# Substitutions in an antibody Fv against a nucleoid-associated protein

The target was a nucleoid-associated protein from Rhodymeniophycidae, or possibly one domain of it.

Target sequence: MDAMKKAQEFTSVAKDLQEQLKNTEIEASVRDGQVTVVMTAQQVPVSVTVSDELVAMGSDEVSKAVTEGVIAAHGKSSEYMKEKMGSLTKDFGIPQPPMQ

Starting Fv, with the heavy chain (HC) and light chain (LC) each numbered sequentially: VH: EVQLQQFGAELVKPGASVKISCKASGYTDDDYYIDWVKQSHGKSLEWIGDIKLEPGVAVYNQKFKGKATLTVDKSSSTAYMELRSLTSEDTAIYYCARTEENILAHWGQGTSVTVSS VL: DIVMTQSPSSLSVSAGEKVTMSCKSSQSLNEFQQLGQGRAWYQQKPGQPPKLLISGQQNPASGVPDRFTGSGSGTDFTLTISSVQAEDLAVYYCQNSFLLRLTFGAGTKLELK

Predicted complex (target, then binder):
Amino acid sequence: MDAMKKAQEFTSVAKDLQEQLKNTEIEASVRDGQVTVVMTAQQVPVSVTVSDELVAMGSDEVSKAVTEGVIAAHGKSSEYMKEKMGSLTKDFGIPQPPMQ
Amino acid sequence: EVQLQQFGAELVKPGASVKISCKASGYTDDDYYIDWVKQSHGKSLEWIGDIKLEPGVAVYNQKFKGKATLTVDKSSSTAYMELRSLTSEDTAIYYCARTEENILAHWGQGTSVTVSS
Amino acid sequence: DIVMTQSPSSLSVSAGEKVTMSCKSSQSLNEFQQLGQGRAWYQQKPGQPPKLLISGQQNPASGVPDRFTGSGSGTDFTLTISSVQAEDLAVYYCQNSFLLRLTFGAGTKLELK
Repeated sequence: MDAMKKAQEFTSVAKDLQEQLKNTEIEASVRDGQVTVVMTAQQVPVSVTVSDELVAMGSDEVSKAVTEGVIAAHGKSSEYMKEKMGSLTKDFGIPQPPMQ
Repeated sequence: EVQLQQFGAELVKPGASVKISCKASGYTDDDYYIDWVKQSHGKSLEWIGDIKLEPGVAVYNQKFKGKATLTVDKSSSTAYMELRSLTSEDTAIYYCARTEENILAHWGQGTSVTVSS
Repeated sequence: DIVMTQSPSSLSVSAGEKVTMSCKSSQSLNEFQQLGQGRAWYQQKPGQPPKLLISGQQNPASGVPDRFTGSGSGTDFTLTISSVQAEDLAVYYCQNSFLLRLTFGAGTKLELK
């Protein structure tokens, strides 16, 4: 396969992968399940769930716990996408850029 | 030796939910997928989805999105599938399988789910 | 999604005969070895779960008799049984994974006359 055809195929398959990632949901829980955050594998928020126990602790604790949950979900989502995109670039022989 | 342990038969009413389990043993690490496969009597295999044990991320066949929910309990090495809003079309044998190099190398014995009024 | 078309739906042959069954995918499958790219053949005997028979194009699983061979490239894959035995009565399924998703063929049922 010549270089132009390989690049065109990579772009098409990468688009298919991004669509599958968009439809993949990743969950993270913190504080023993008091906060659960769901994001897509493209780091798009889907939902946040907070326990009545946590709500009773006041808005400051809710804000802190939600922040922890969002960071955790974003980390899982980012690592999942990195793994899958990295595998795809290996299949096409394209160097993967460093994350960060 | 890798083994996937599934149990039992489930008889459930239409509209209910069922949660079935797949306990893994003989694994040397946590970095693998458990796949779920449906087979109605005398019919083909249908891939439902898979879940990576860590960090517990699931991917679904579009046909089963909203029908099936895949989860894992890492501490017990057990994968779960919950089927909701059951109808007679959900009557099938449900297999779990472990992916090795993108191949379903090891299969459980299956759990039979029967939906009847 | 990749569509997997498997043929024939059934075969009825005498013991010792050679059989060939095929599977066709809607897209080429040879280029994606890292990201969920896989093909396989599975054997499912009556009352049993499926069992891996051939991984990739032609790699037999452990304990698979030499009479089973896989071949193919691009969109076309075949499974050949060089001399069918009584214990080969089963349904045979082809499989492909593409990116995050996995698809099975409809199966080929092998019966002995």

All structures, and every gain, loss or lack of change in binding, were computed rather than measured.

## Design 1. HC V57M and LC L99W

HC V57, in CDR-H2, lay against target I26 and Y80, while LC L99, in CDR-L3, contacted target V13, D16, L17 and Q20. When introduced into the starting Fv, the substitutions were predicted to impair binding severely. No reliable binding mode emerged. Either larger side chain may have crowded the interface, and the starting Fv remained the running best.

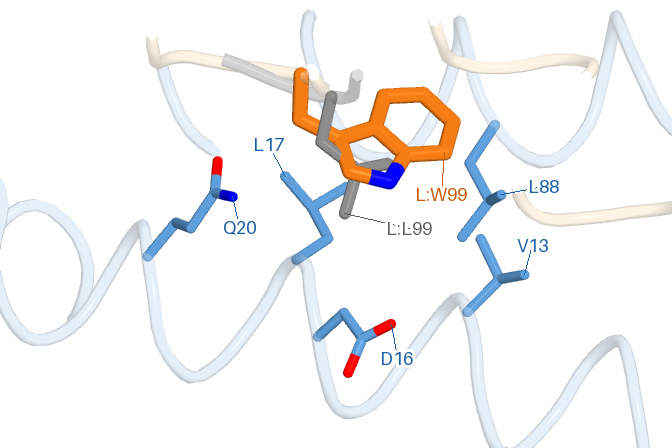
LC L99W near target V13, D16, L17 and Q20, with the old side chain gray, the new one orange and target residues blue. The close-ups each come from a single predicted structure, whose polar contacts are dashed; the text follows the consensus of the predictions, so the two can differ.

## Design 2. HC E101K and LC F32L/L100I

HC E101 had no persistent target contact. LC F32, in CDR-L1, touched target V13, D91 and F92, and LC L100, in CDR-L3, touched target L17, Q20 and K84. Relative to the running best, the substitutions strengthened the predicted association, and all three were carried forward.

LC I100 kept a backbone hydrogen bond to target Q20 and added contacts with target L21 and Y80, suggesting that its branched shape suited this largely nonpolar patch. LC L32 moved to target E9, HC K101 made no lasting contact, and HC Y33 gained a hydrogen bond to target E83. Individual contributions could not be separated.

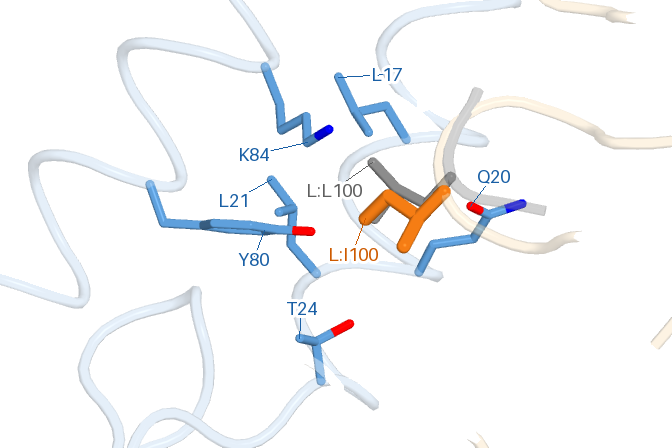
LC L100I with target L17, Q20, L21, Y80 and K84.

## Design 3. HC Y33D/E54K

HC Y33, in CDR-H1, packed against and hydrogen-bonded to target E83, whereas HC E54 had no regular partner. Carrying both substitutions, the Fv was predicted to be a weaker binder than the running best. HC D33 lost contact and HC K54 only grazed target E83. A short carboxylate was probably a poor replacement for tyrosine beside an acidic residue.

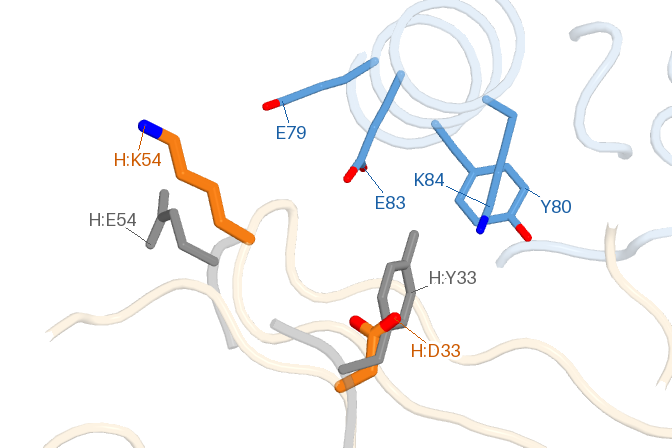
HC Y33D/E54K with target E79, Y80, E83 and K84.

## Design 4. HC Y33W/V59Y and LC L99W

HC Y33 engaged target E83, HC V59 rested on target T24 and Y80, and LC L99 lay along target D16, L17 and Q20. Together, the substitutions greatly impaired predicted binding and were discarded. The complex could not be modelled with confidence. LC L99W was shared with design 1, hinting at limited room there, although all three side chains had grown.

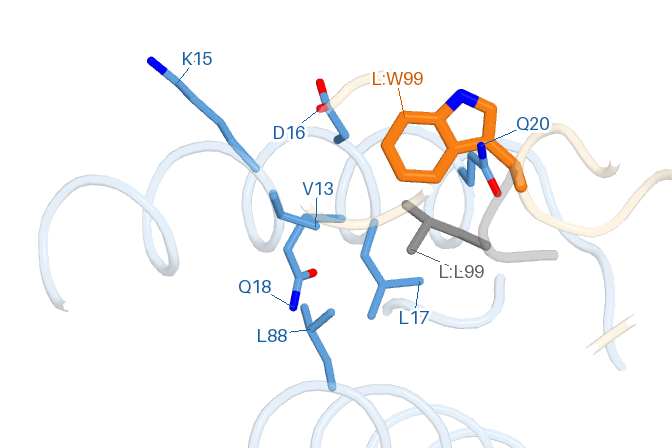
LC L99W overlaid on the earlier design's pose, near target V13, D16, L17 and Q20.

## Design 5. HC V57A and LC I100S

HC V57 contacted target I26 and K76, and LC I100 spanned target L17, Q20, L21, Y80 and K84. Relative to the running best, the pair sharply weakened the computed association. The Fv shifted, with HC A57 meeting target I26 and Y80 and LC S100 merely brushing target Q20 and K84. The small polar serine likely left the nonpolar patch unfilled.

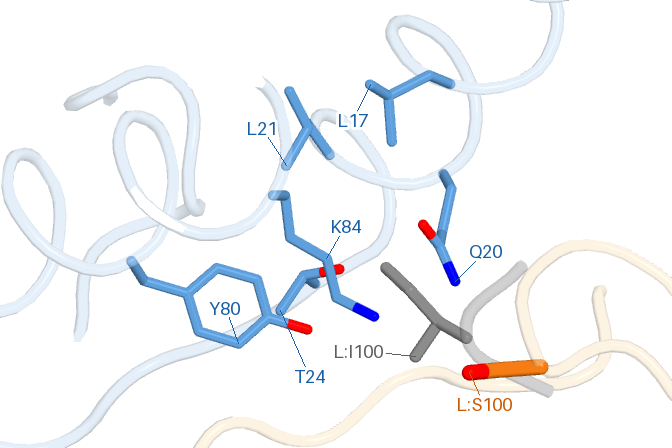
LC I100S with target L17, Q20, L21, Y80 and K84.

## Design 6. LC F98R/L99S

LC F98 touched target D16 and hydrogen-bonded through its backbone to target Q20, and LC L99 covered target D16, L17 and Q20. With both substitutions, the Fv was predicted to bind about as well as the running best, which was retained. The pose moved, leaving LC R98 and LC S99 in marginal contact with target V13 and Q20, respectively. The contacts did not explain why this loss of packing was tolerated.

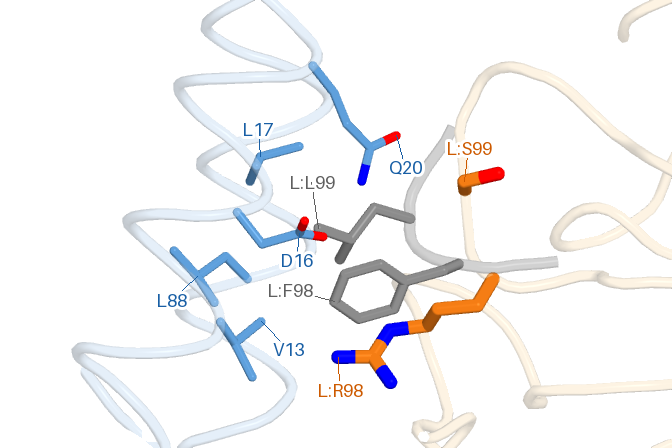
LC F98R/L99S with target V13, D16, L17 and Q20.

## Design 7. HC K52Q/V57L and LC L99F

HC K52, in CDR-H2, formed a salt bridge with target E83. HC V57 touched target I26 and K76, and LC L99 touched target D16, L17 and Q20. Once introduced, the substitutions were predicted to impair binding greatly. As in the other designs with an aromatic residue at LC 99, no dependable pose was found. Crowding was plausible, but the HC substitutions may also have contributed.

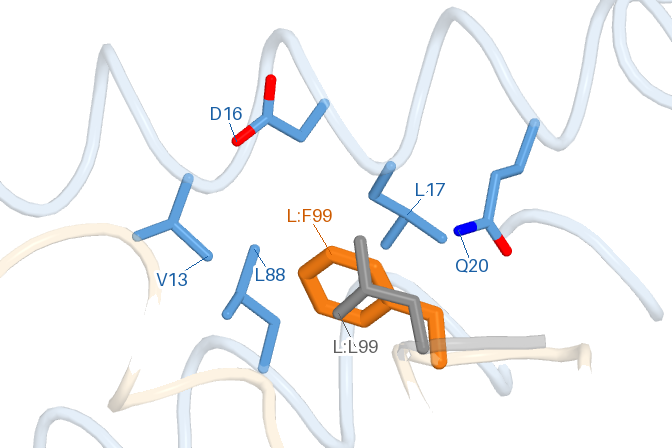
LC L99F near target V13, D16, L17 and Q20.

## Design 8. LC I100V/R101L

LC I100 occupied the patch around target L17, L21 and Y80, and LC R101 leaned on target Q20. These substitutions weakened the modelled association relative to the running best. LC L101 still touched target Q20, but LC V100 reached only target Q20 and K84, suggesting that valine was too short for the patch. HC K65 also lost a salt bridge to target E25.

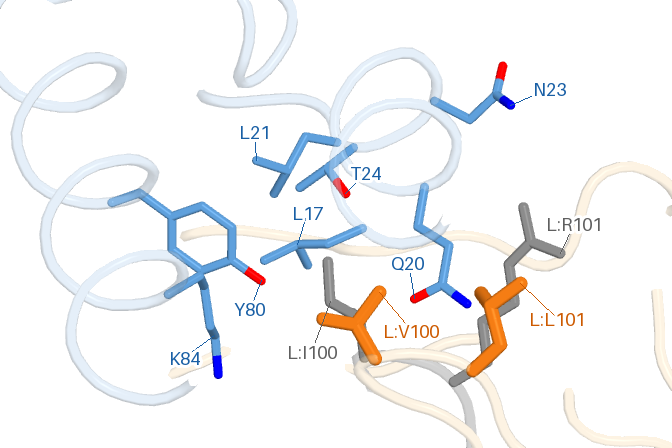
LC I100V/R101L with target L17, Q20, L21, Y80 and K84.

## Design 9. HC V59T and LC L32V/L35Y

HC V59 contacted target T24 and Y80, LC L32 contacted target E9, and LC L35 skimmed target D91 and F92. Carrying the three substitutions, the Fv was expected to bind more weakly than the running best. HC T59 hydrogen-bonded to target Y80, LC Y35 packed against target D91 and F92, and LC V32 disengaged. The new interactions may not have repaid the packing lost at HC 59 and LC 32.

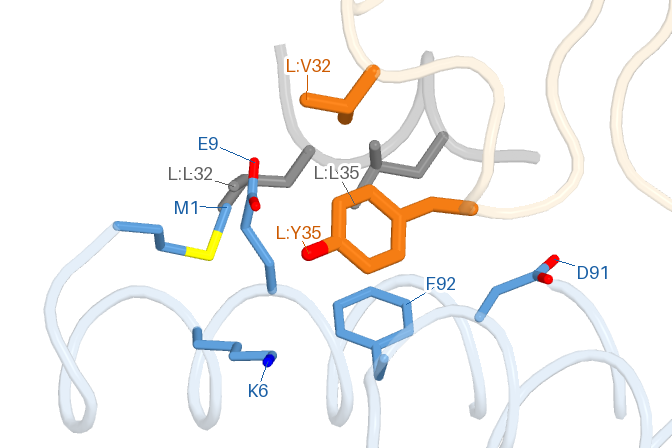
LC L32V/L35Y with target E9, D91 and F92.

## Design 10. HC Y33D and LC L32Y

HC Y33 was hydrogen-bonded to target E83, and LC L32 rested against target E9. In this Fv, the pair impaired predicted binding and was not kept. LC Y32 reached target S12 and V13, while HC D33 again lacked a stable contact. The parallel with design 3 pointed to the aspartate as a likely liability.

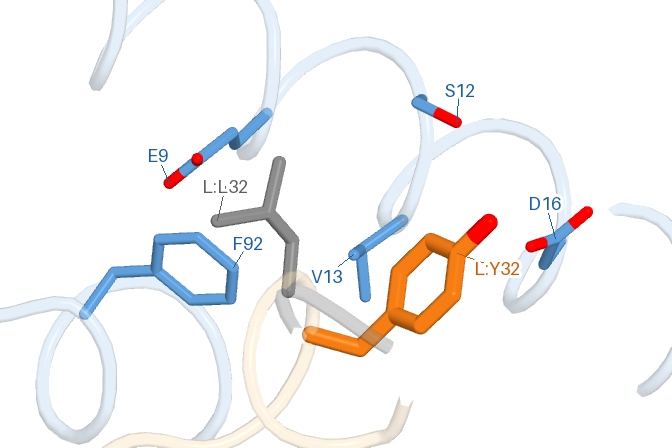
LC L32Y with target E9, S12 and V13.

## Design 11. HC K52L and LC E31L

HC K52 was salt-bridged to target E83, whereas LC E31, in CDR-L1, had no consistent contact. Relative to the running best, the substitutions strengthened the computed association, and both were carried forward.

HC L52 gave up the salt bridge but packed against target Y80 and E83, and LC L31 reached target E9 and F92. Exposed salt bridges often contribute little, so added nonpolar burial may have outweighed the loss. Removing a negative charge near target E9 could also have helped.

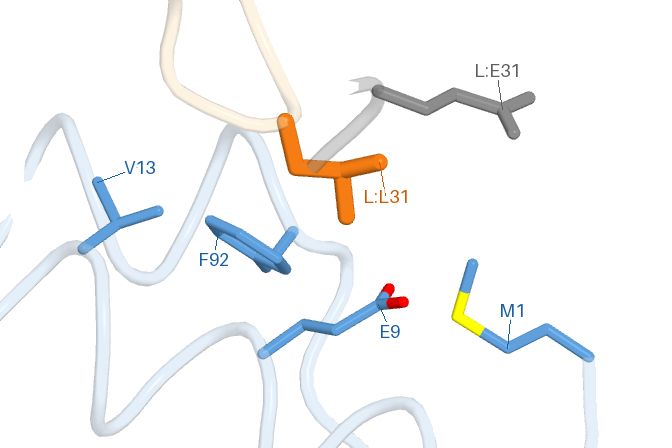
LC E31L with target M1, E9, V13 and F92.

## Design 12. HC Y32K and LC N30V/I100Y

HC Y32 made no sustained contact, LC N30 touched target V13, and LC I100 lay against target L17, Q20 and K84. With these substitutions, the Fv was predicted to be a far weaker binder than the running best. HC K32 gained a salt bridge to target E83, but LC V30 lost contact and LC Y100 hydrogen-bonded to target D91 instead of filling the patch. Vacating that site probably cost more than the polar contacts returned.

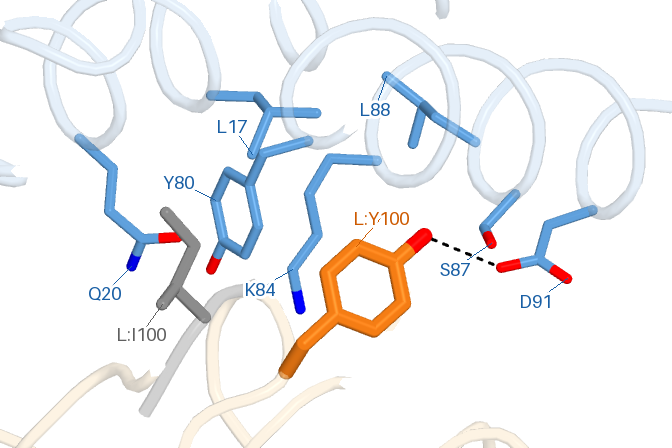
LC I100Y with target L17, Q20, K84 and D91.

## Design 13. HC G56D and LC L99G

The HC G56 backbone hydrogen-bonded to target K76, and LC L99 packed against target D16, L17 and Q20. When introduced together, the substitutions impaired modelled binding, so neither was retained. HC D56 added a salt bridge to target K76, while LC G99 made only a backbone hydrogen bond to target K84. Since serine had been tolerated at LC 99, lost packing alone was an incomplete explanation, and altered flexibility in either loop may have mattered.

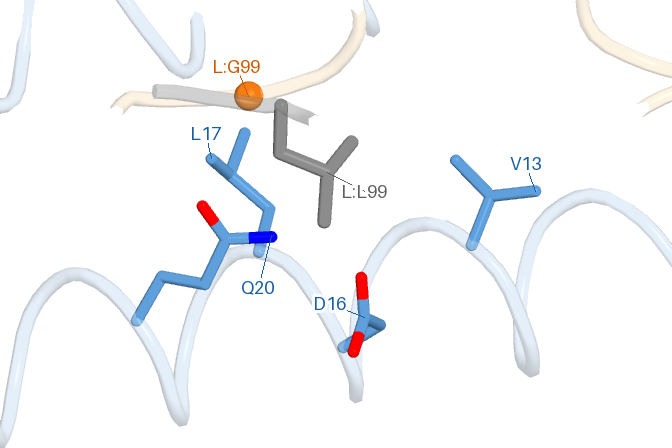
LC L99G with target V13, D16, L17 and Q20.

## Design 14. HC Y33L and LC I100Y

HC Y33 contacted target K84 and hydrogen-bonded to target E83, and LC I100 contacted target L17, Q20 and K84. Compared with the running best, the pair weakened the predicted association. HC L33 retained only packing against target E83. LC Y100 this time covered the patch and hydrogen-bonded to target T24 and the Q20 backbone, so its contacts offered no clear reason for the decline.

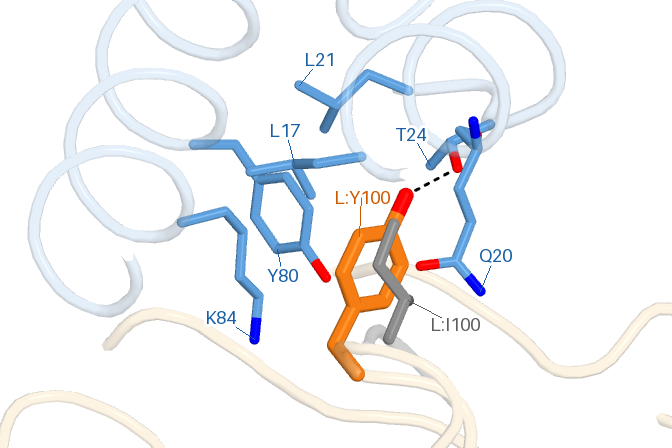
LC I100Y with target L17, Q20, L21, T24, Y80 and K84.

## Design 15. HC Y33N and LC L32P

HC Y33 engaged target E83 and K84, and LC L32 now lay against target D91 and F92. Carrying both substitutions, the Fv was predicted to differ little from the running best, which stayed in place. In a shifted pose, HC N33 scarcely reached target K84, LC P32 met target V13 and F92, and LC L35 gained packing against target L88 and D91. These CDR-L1 contacts may have offset the loss of the tyrosine.

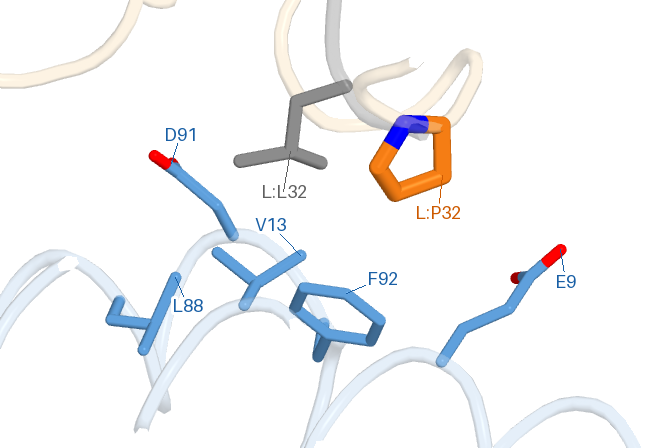
LC L32P with target V13, D91 and F92.

## Design 16. HC V57I and LC L32G

HC V57 contacted target I26, K76 and Y80, and LC L32 contacted target D91 and F92. When introduced into the running best, the substitutions improved predicted binding, and both were kept.

HC I57 extended to target E79, plausibly filling more space while retaining valine's β-branching. LC G32 made only slight contact with target E9, but may have let its loop settle, as LC L31 gained packing against target V13 and the LC Q33 backbone hydrogen-bonded to target E9. Neither substitution was tested alone.

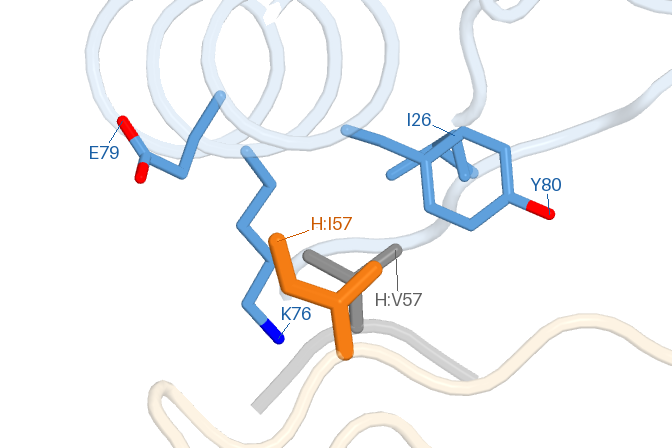
HC V57I with target I26, K76, E79 and Y80.

## Overall best and target preferences

Design 16 was the overall best, with a confidently modelled interface and much stronger predicted binding than the starting Fv. It carried HC K52L/V57I/E101K and LC E31L/F32G/L100I.

Final sequence: VH: EVQLQQFGAELVKPGASVKISCKASGYTDDDYYIDWVKQSHGKSLEWIGDILLEPGIAVYNQKFKGKATLTVDKSSSTAYMELRSLTSEDTAIYYCARTEKNILAHWGQGTSVTVSS VL: DIVMTQSPSSLSVSAGEKVTMSCKSSQSLNLGQQLGQGRAWYQQKPGQPPKLLISGQQNPASGVPDRFTGSGSGTDFTLTISSVQAEDLAVYYCQNSFLIRLTFGAGTKLELK

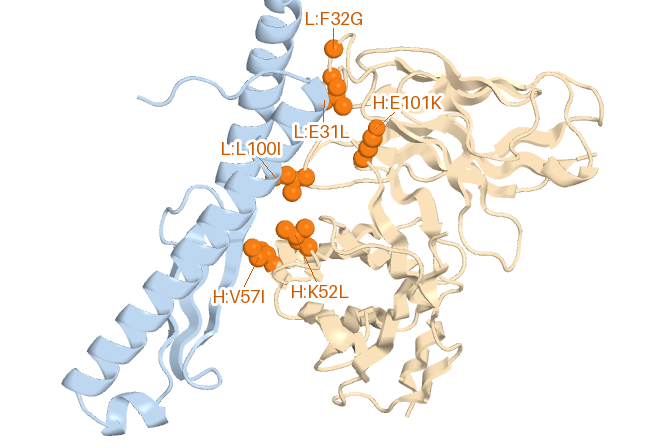
The final complex, with the target pale blue, the Fv pale orange and side chains that differ from the start as orange spheres.

The predictions favored medium-sized aliphatic side chains on the target's mostly helical surface, although substitutions were always assessed in combination. The preferred residues were isoleucine at LC 100 against target L17, Q20, L21 and K84, isoleucine at HC 57 against target I26, K76, E79 and Y80, and valine at HC 59 against target T24 and Y80. Leucine suited HC 52 beside target E83, LC 31 beside target V13, and LC 99 along target D16, L17 and Q20. Tyrosine persisted at HC 33 but appeared dispensable in one combination, and LC 32 needed no side chain.

The predictions disfavored designs with aromatic residues at LC 99, with serine, valine or tyrosine at LC 100, or with aspartate at HC 33 near target E83. New salt bridges or hydrogen bonds generally failed to rescue predicted binding when nonpolar packing was lost.